The target, a glycosyltransferase from Akkermansia: MSVSVSIIVPCYNVAAYLDQCMESLAGQSMEDIEIICVNDGSSDRTAEILREWRDRDGRVRVIDRKNSGVSAARNSGMEAAAGKYIGFVDPDDVVERNMFRRCLMRPWKKMRT
The starting binder, a minibinder of 82 residues: SREARIARIRERREAVEAEMDEVIERIKRAPRADAPPLIRRYRQLMNELMDLIEEFRRVSGQHEPFPLFEVPNREGYAPVAQ

The predicted pose of the binder on its target:
């Protein structure tokens, strides 16, 4: 089964927020997603929480890297992405259940101008 | 002013999005050997656009729909592990 959307989650010291974010991504109505979490050298329990999610949901992938900032973390996620589209989600956000289904139906640029 | 900052963010976003549209079409047509610098530029523009979206959120307090970025030419854009 092909992946429609690769969701890239750049993570750095976000243990306090991460479960809510991941629950919202795992619960998306669009099922043909992959969730690529990039652990940018966190010092809190972020890496442990991500490992637990990887074990819990086969669509979750984790990339560990030395801390180099959000742009580098995004780049690592983009390089690993297998989806037709890429989306970025901040780990302190919670995403509405139909967000990615809705975004594919109405591409970012064409409907807003 | 706040409105002036928002207007400048919107102008820059439009410019970045326009260049992204041009670059992705060039990637689709490019010989494989010419694609890597275009792919690097596309990624750079994606990062710039995300920074602008985050700034807009901070300045305006408004939440925008999530942008989805098309992945250019999968043959020249290899997502496999190293």
């Amino acid at each position: 089964m092909s992946v429609s959307v690769s969701i890239i989650v750049p993570c750095y010291n976000v243990a306090a927020y991460l479960d809510q974010c991941m629950e919202s991504l795992a619960g998306q109505s669009m099922e043909d997603i992959e969730i690529i979490c990039v652990n940018d050298g966190s010092s809190d329990r972020t890496a442990e929480i991500l490992r637990e999610w990887r074990d819990r949901d086969g669509r979750v992938r984790v990339i560990d890297r030395k801390n180099s900032g959000v742009s580098a973390a995004r780049n690592s996620g983009m390089e690993a992405a297998a989806g037709k589209y890429i989306g970025f989600v901040d780990p302190d956000d919670v995403v509405e259940r139909n967000m990615f289904r809705r975004c594919l139906m109405r591409p970012w640029k064409k409907m807003r101008t | 002013s706040r409105e002036a900052r928002i207007a400048r963010i919107r102008e820059r976003r439009e410019a970045v999005e326009a260049e992204m549209d041009e670059v992705i079409e060039r990637i689709k047509r490019a010989p494989r050997a010419d694609a890597p610098p275009l792919i690097r530029r596309y990624r750079q523009l994606m990062n710039e656009l995300m920074d602008l979206i985050e700034e807009f959120r901070r300045v305006s307090g408004q939440h925008e729909p999530f942008p989805l970025f098309e992945v250019p030419n999968r043959e020249g854009y290899a997502p496999v592990a190293q």

Glycosyltransferases attach sugar units to other molecules, and the sequence here may be just one domain of such an enzyme. Everything I'll describe, structures and binding outcomes alike, was computed by models; none of it was measured in a laboratory.

Let's look at the site. On the target, one helix offers S71, R74, N75, M78 and E79. A loop, A81 to K84, leads into a strand, Y85 to F88, with the acids D90 and D93 just beyond it. A second helix supplies M99, F100, C103 and L104, then W108, K109, M111 and R112 near its end. So there is a greasy patch, an exposed tryptophan, and charges of both signs around them.

The binder brought two helices and a loop. Its helix 1 lay near the target's W108, K109 and R112. Its helix 2 ran past W108, M78, R74 and F88. Its loop, roughly F66 to V71, followed the target's strand, with L68 pointing into the greasy patch made by V5, Y85, F100, C103 and L104.

We began on helix 2 of the binder with L49->F. The old leucine rested against the target's W108. In the L49->F variant, the bond with the target was predicted to be stronger than in the starting design, so F49 was carried forward. The new ring still sat on W108, and nearby binder residues P65 and F66 picked up extra contacts. A likely reason is that an aromatic side chain offers W108 a broader, flatter partner than leucine does.

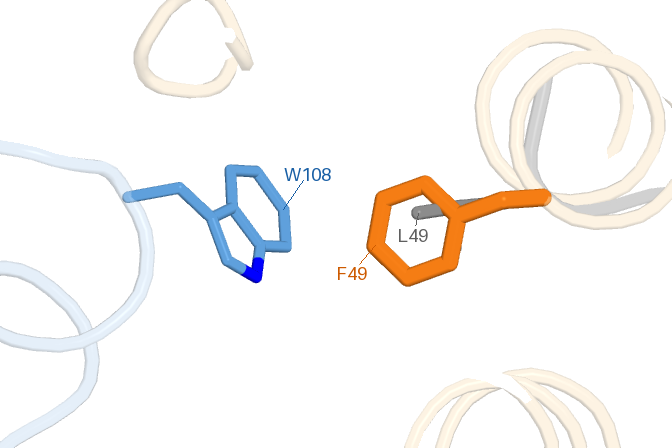
L49->F beside the target's W108, with the old side chain in gray, the new one in orange and the target's residue in blue. These views use one predicted model apiece and draw its polar contacts as dashes; only those that persist from model to model count as bonds in the text.

Next, the binder's loop: P67->L. The proline also lay against the target's W108. As a variant of the best design so far, P67->L was predicted to be a weaker binder of the target, and the proline stayed. The leucine turned to the target's M111 instead, while R13 and P65 of the binder lost their contact with W108. Giving up that much of the tryptophan's surface probably cost more than M111 returned.

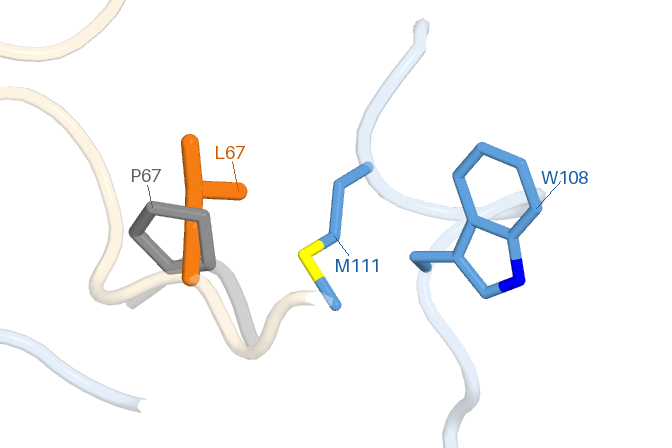
P67->L, shown with W108 and M111 of the target.

Then came a pair of mutations, R43->I and P79->L. R43, on helix 2, lay over the target's M78 and E79 and formed a salt bridge with E79. P79, in the binder's tail, also touched that E79. The model expected this double variant to be a weaker binder than the best design so far, and it was set aside. I43 made only slight contact with N75 and M78, and L79 settled on nothing. Isoleucine cannot pair with an acid, so the lost salt bridge is a plausible part of the cost, though the two mutations were never separated.

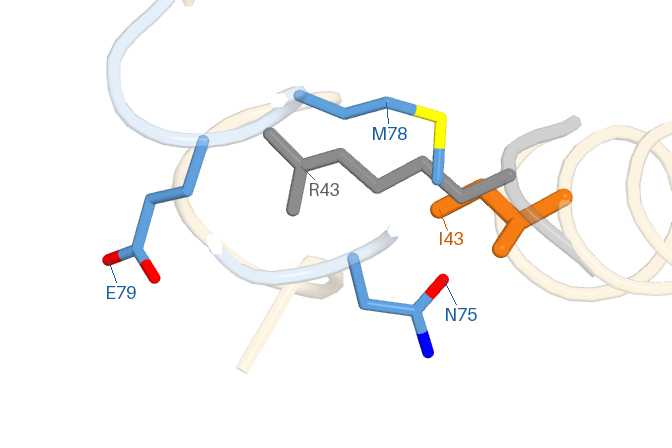
R43->I, with N75, M78 and E79 of the target.

On helix 1 we had E17->Y. The glutamate sat against the target's K109 and formed a salt bridge with R112. The predicted outcome was no change in affinity, so E17 was kept. The tyrosine lost the salt bridge but lay across both W108 and K109. Perhaps ring contact with the tryptophan made up for the missing charge.

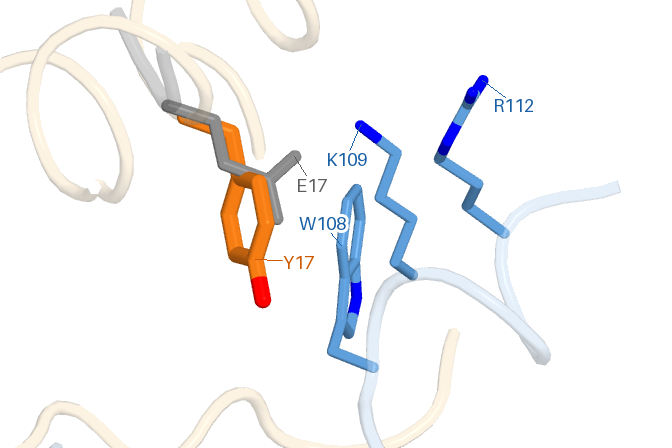
E17->Y, with W108, K109 and R112 of the target.

Three mutations followed together: E14->K, E54->Q and P67->T. E14, on helix 1, had a salt bridge with the target's R112. E54, on helix 2, had one with the target's R74 but also sat close to D90, another acid. P67 was on W108, as before. Introducing all three was predicted to leave binding about the same, and none was carried forward. K14 touched nothing steadily, Q54 hydrogen-bonded to both R74 and D90, and T67 made only light contact with I86 and G87. Gains and losses may have cancelled, since glutamine removes the repulsion from D90 while the other two positions lost contacts.

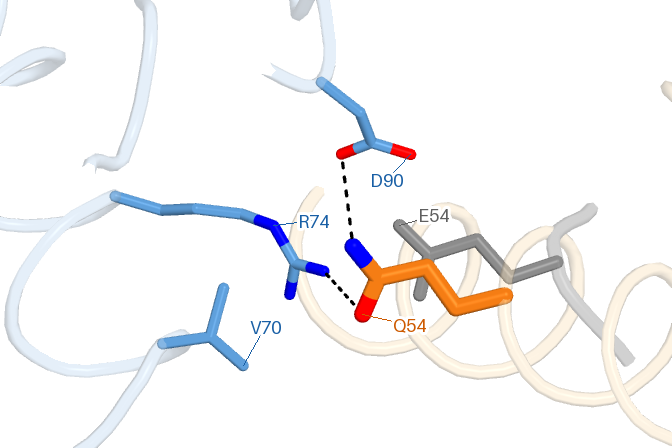
E54->Q, with V70, R74 and D90 of the target.

Now the middle of the loop, with L68->A and R74->W. L68 filled the greasy patch of V5, Y85, F100, C103 and L104. The binder's own R74, not to be confused with the target's, touched nothing. In this double variant, the bond with the target was predicted to be far weaker than in the best design so far, which stayed as it was. A68 reached only Y85, and W74 still found no partner. Alanine is probably too small to fill that patch.

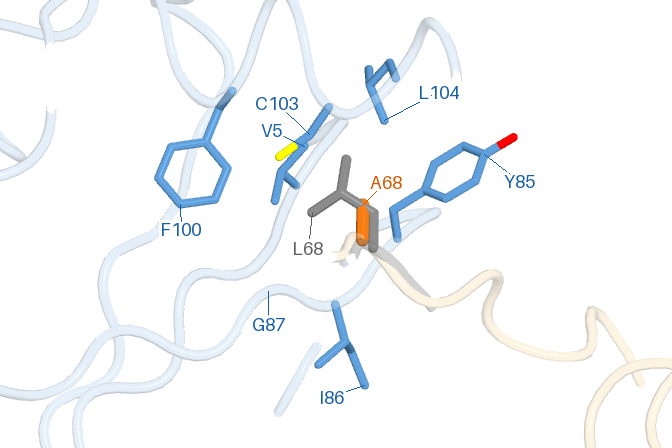
L68->A, with V5, Y85, I86, G87, F100, C103 and L104 of the target.

The same position came up again in a variant with L68->R, E70->Q and R74->K. L68 held the greasy patch, E70 lay against the target's Y85, and the binder's R74 was free. As a variant of the best design so far, this triple was predicted to be a far weaker binder of the target, and it was dropped. The model could not place it reliably, so there are no new contacts to discuss. A positive charge is a poor match for a greasy patch, which may explain much of the loss.

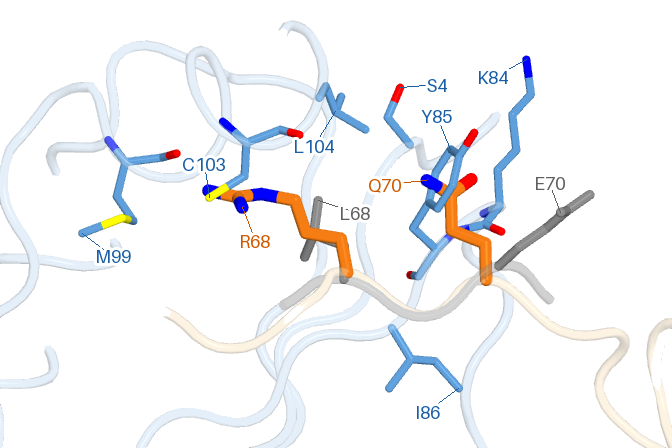
L68->R and E70->Q, with the variant laid onto the earlier design's pose, near S4, K84, Y85, I86, M99, C103 and L104 of the target.

Back to the helices, with I27->L and F49->K. I27, on helix 1, had no contact with the target; F49 was the ring on W108. The double variant was predicted to be a far weaker binder than the best design so far, so F49 remained. K49 made no steady contact, the whole pose shifted, and helix 1 lost its hold on W108, K109 and R112. Lysine has no ring to lay against a tryptophan, and that is the likeliest source of the trouble.

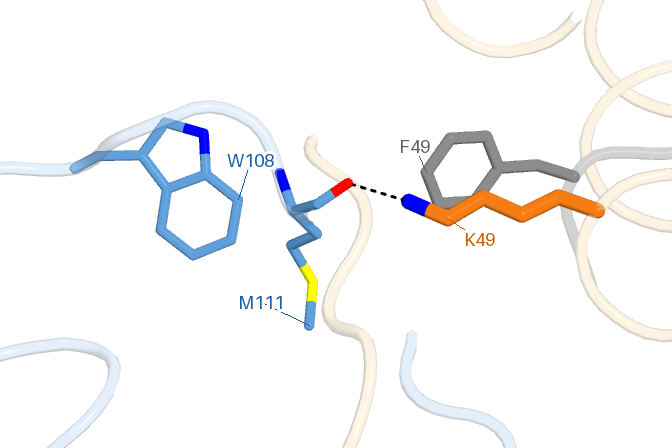
F49->K, with W108 and M111 of the target.

The next pair was E54->H and F66->P. E54 still had its salt bridge with the target's R74 and its unfavorable closeness to D90. F66, at the start of the loop, spread over G87, F88, V89, M99, F100 and C103. The predicted outcome was a gain of affinity, and both mutations were carried forward. H54 hydrogen-bonded to R74 and D90 and lay against D90. P66 kept only M99, F100 and C103. Removing the clash of like charges at D90 may have helped, but the contacts do not say how the gain divides between the two mutations.

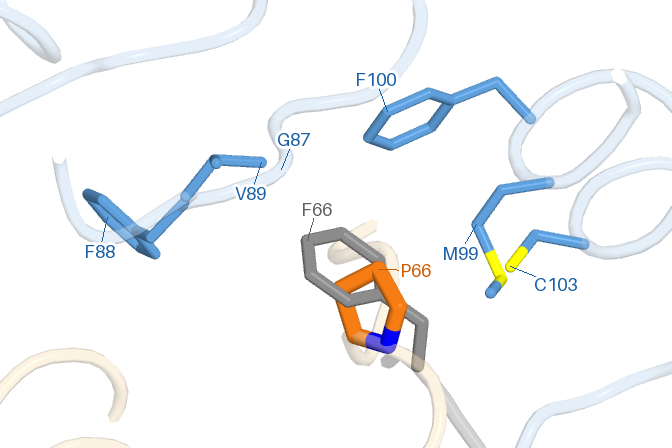
F66->P, with G87, F88, V89, M99, F100 and C103 of the target.

To that design came M46->I, P67->V and V71->Y. M46, on helix 2, touched the target's M78. P67 was on W108. V71, at the far end of the loop, lay on K84, Y85 and I86 and shared a backbone hydrogen bond with K84. Introducing the three together was predicted to improve binding, and all were carried forward. I46 reached F88 as well as M78, and V67 stayed on W108. Y71 kept the backbone bond, covered M78, A81 and I86, and its side chain hydrogen-bonded to the backbone of M78. The tyrosine's larger, partly polar side chain plausibly contributed, but no variant tested it alone.

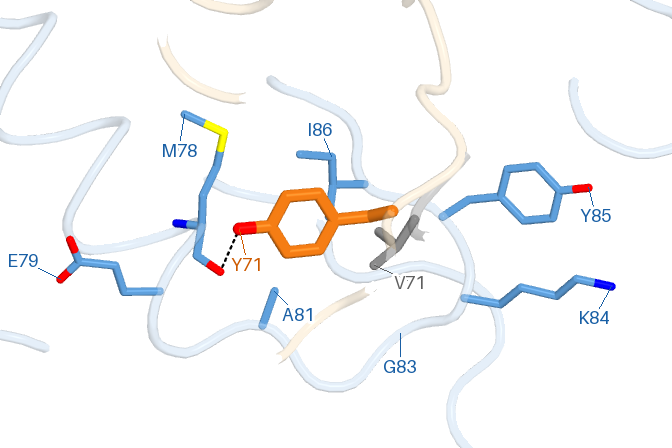
V71->Y, with M78, E79, A81, G83, K84, Y85 and I86 of the target.

A single mutation next: N73->K, just past that tyrosine. The asparagine's side chain hydrogen-bonded to the backbone of the target's A82 and G83. In the N73->K variant, the bond with the target was predicted to be as strong as in the best design so far, and N73 was kept. The lysine held nothing steadily, and Y71 lost its touch on A81. Those hydrogen bonds, lying at the edge of the site, seem to have been worth little.

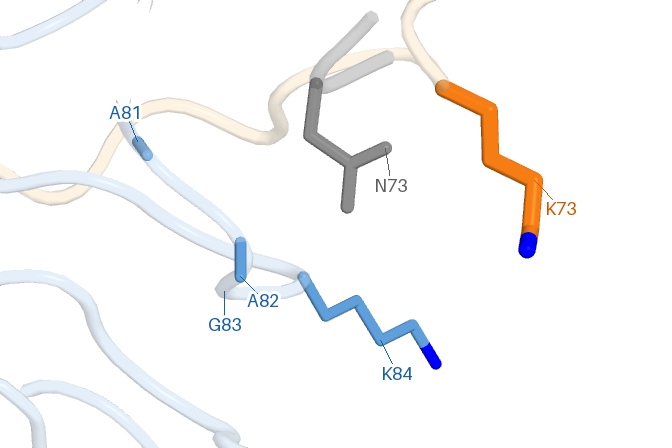
N73->K, with A81, A82, G83 and K84 of the target.

N73->K then returned in company, with R13->L and E14->D on helix 1. R13 sat near the target's R112, like charge facing like. E14 had no contact in this design, and N73 had its hydrogen bonds to A82 and G83. As a variant of the best design so far, the triple was predicted to be a weaker binder of the target, and it was not kept. Yet L13 lay on W108, D14 gained a salt bridge with R112, and K73 hydrogen-bonded to the backbone of A82. Elsewhere, the binder's R57 lost its salt bridge with D93, which may have contributed, but the contacts don't fully account for the result.

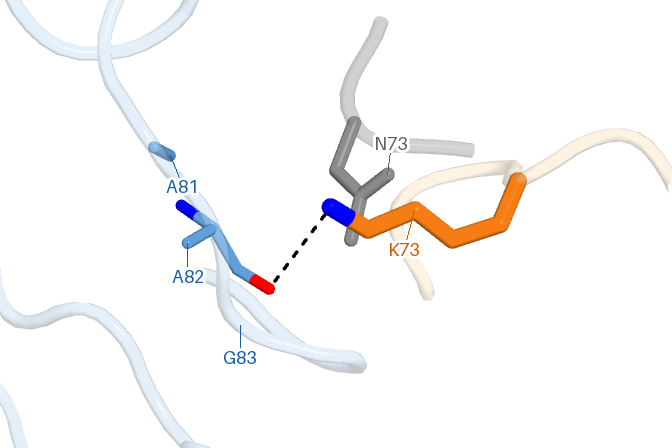
N73->K, with the old binder laid onto the new pose, near A81, A82 and G83 of the target.

Helix 1 again, with E17->H. In this design E17 lay on W108 and K109 and had a salt bridge with K109. The variant was predicted to be no different in binding from the best design so far, and E17 stayed. The histidine kept W108 and lost K109. As with the earlier tyrosine, contact with the tryptophan may have been enough to offset the lost charge pair.

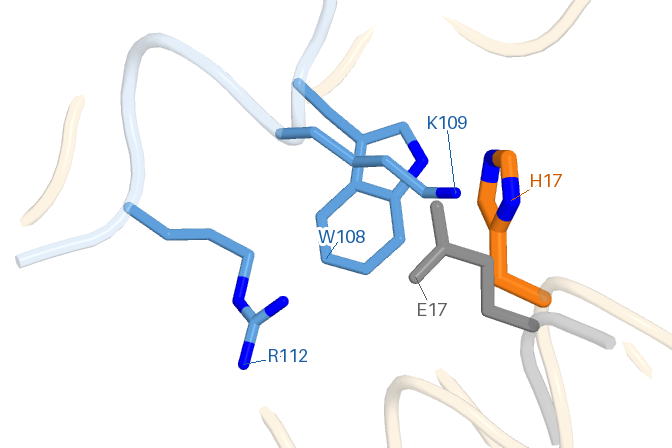
E17->H, with W108, K109 and R112 of the target.

Three mutations in the core of the interface followed: I46->P, M50->V and L68->V. I46 touched M78 and F88, M50 lay on the target's R74 and F88, and L68 filled its greasy patch. The predicted outcome was a large loss of affinity, and the best design so far stood. P46 and V50 still met their old neighbors, but V68 no longer reached V5 or L104. Proline tends to disturb a helix, and valine is smaller than leucine; either could have hurt, and the variant can't tell us which.

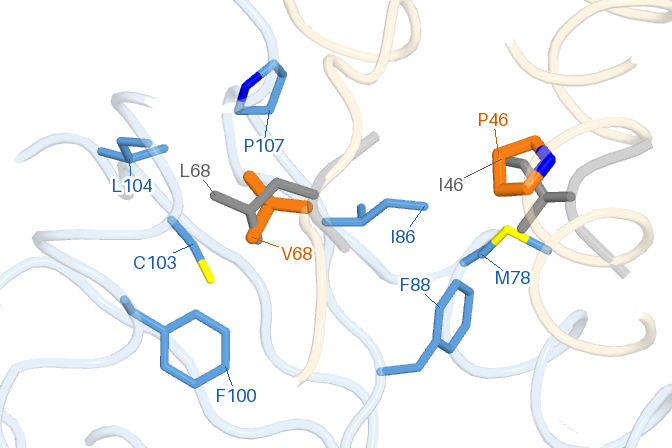
I46->P and L68->V, with M78, I86, F88, F100, C103, L104 and P107 of the target.

Then F49->M with E70->L. F49 was on W108, and E70 was on the target's Y85. Introducing both was predicted to weaken binding, and neither was carried forward. M49 still touched W108, and L70 covered K84 as well as Y85, while N73 lost its bond to G83. Methionine has no aromatic ring, which may be why contact with W108 alone did not rescue the variant.

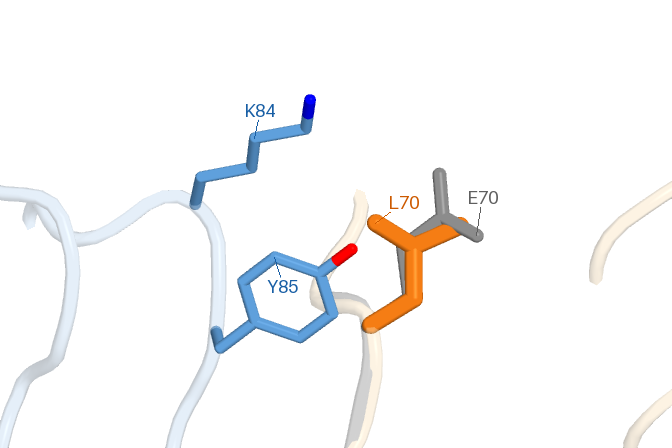
E70->L, with K84 and Y85 of the target.

Another core triple: I46->E, M50->F and L68->V. The old residues had the same partners as before: M78 and F88 for I46, R74 and F88 for M50, and the greasy patch for L68. In this variant, the bond with the target was predicted to be far weaker than in the best design so far, and it was left behind. F50 kept its neighbors, but E46 only grazed M78, and V68 lost V5, Y85 and L104. A charged side chain facing M78 and F88, together with a smaller one in the patch, makes a loss unsurprising.

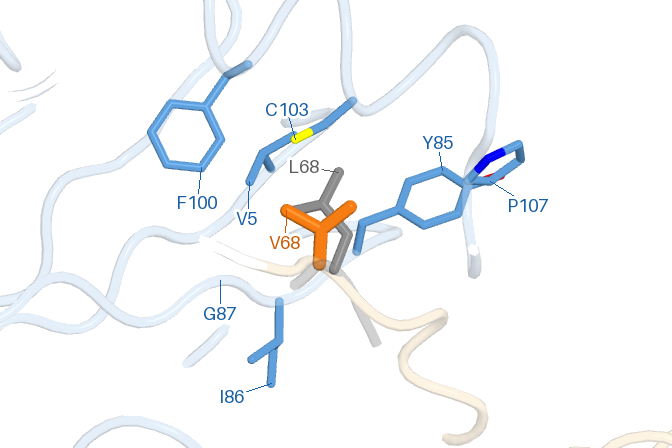
L68->V, with V5, Y85, I86, G87, F100, C103 and P107 of the target.

The next triple put back two earlier residues, H54->E and V67->P, and added E70->V. H54 had its hydrogen bonds to R74 and D90, V67 was on W108, and E70 was on Y85. As a variant of the best design so far, this was predicted to be a weaker binder of the target, so H54, V67 and E70 stayed. P67 and V70 kept their old partners, but E54 was again close to D90 without regaining its salt bridge to R74. That renewed repulsion is a reasonable suspect, though not an isolated one.

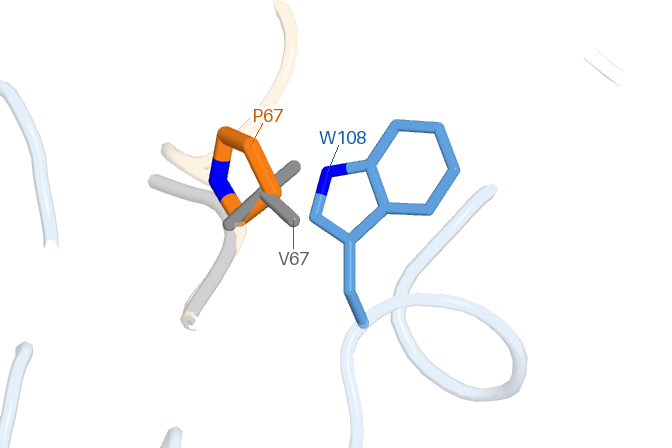
V67->P, with W108 of the target.

Then R10->L and E11->A, near the start of helix 1. Neither old residue touched the target. The double variant was predicted to be no different in binding from the best design so far, and it was not adopted. L10 and A11 touched nothing either, although R13 now rested on W108. With no direct contacts to lose, a flat result is what one would expect.

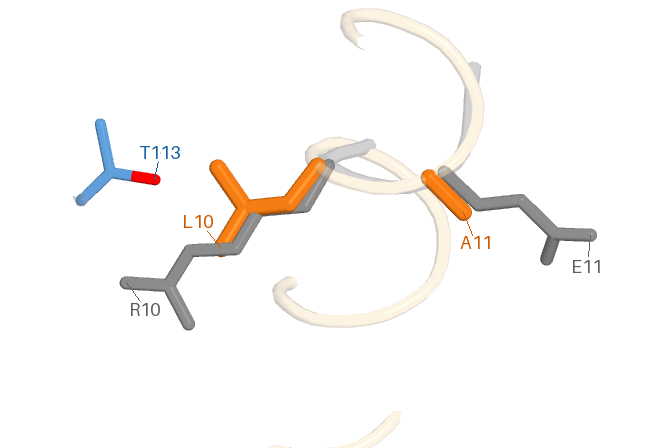
R10->L and E11->A, with T113 of the target.

So the overall best was the design that gained M46->I, P67->V and V71->Y, on top of L49->F, E54->H and F66->P. It was predicted to bind far more strongly than the starting design, and the model was confident of its interface.

The final binder: SREARIARIRERREAVEAEMDEVIERIKRAPRADAPPLIRRYRQLINEFMDLIHEFRRVSGQHEPPVLFEYPNREGYAPVAQ

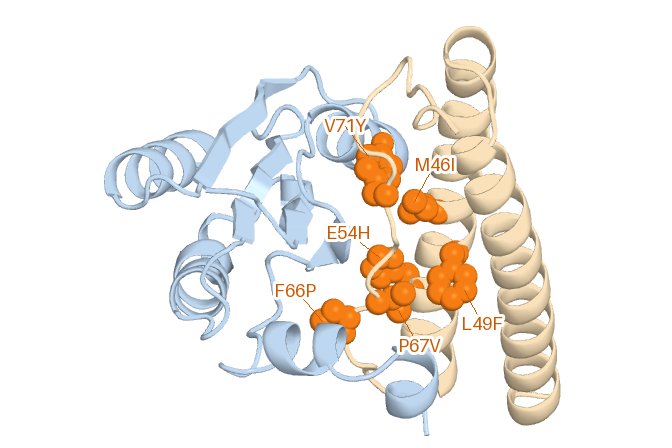
The whole final complex, with the target in pale blue, the binder in pale orange, and the side chains that differ from the start as orange spheres.

What does this target want from a binder, then? Above all, the predictions favor a leucine at binder position 68, in the patch of V5, Y85, F100, C103 and L104. Alanine, valine and arginine there all appeared in variants with large predicted losses, though always alongside other mutations. They also favor an aromatic ring at position 49 against W108: phenylalanine improved on leucine by itself, while lysine and methionine sat in losing pairs.

Around W108, position 67 did best with a compact side chain. Valine belonged to a winning set, whereas leucine, tested alone, was predicted to cost affinity. On helix 2, position 46 suits a greasy residue facing M78 and F88, and proline or glutamate there looks risky. At position 54, near both R74 and D90, a side chain that can hydrogen-bond without a negative charge seems preferable to glutamate. At position 71, tyrosine came in with a gain, and at position 70 no replacement for glutamate appeared in a better variant.

Other places look forgiving. Position 17 accepted tyrosine or histidine, position 73 accepted lysine when changed alone, and positions 10 and 11 could change together without a predicted effect. The advice the predictions favor is to protect the greasy contacts first, keep a ring on W108, and avoid placing acids beside D90 or charges in the greasy patch.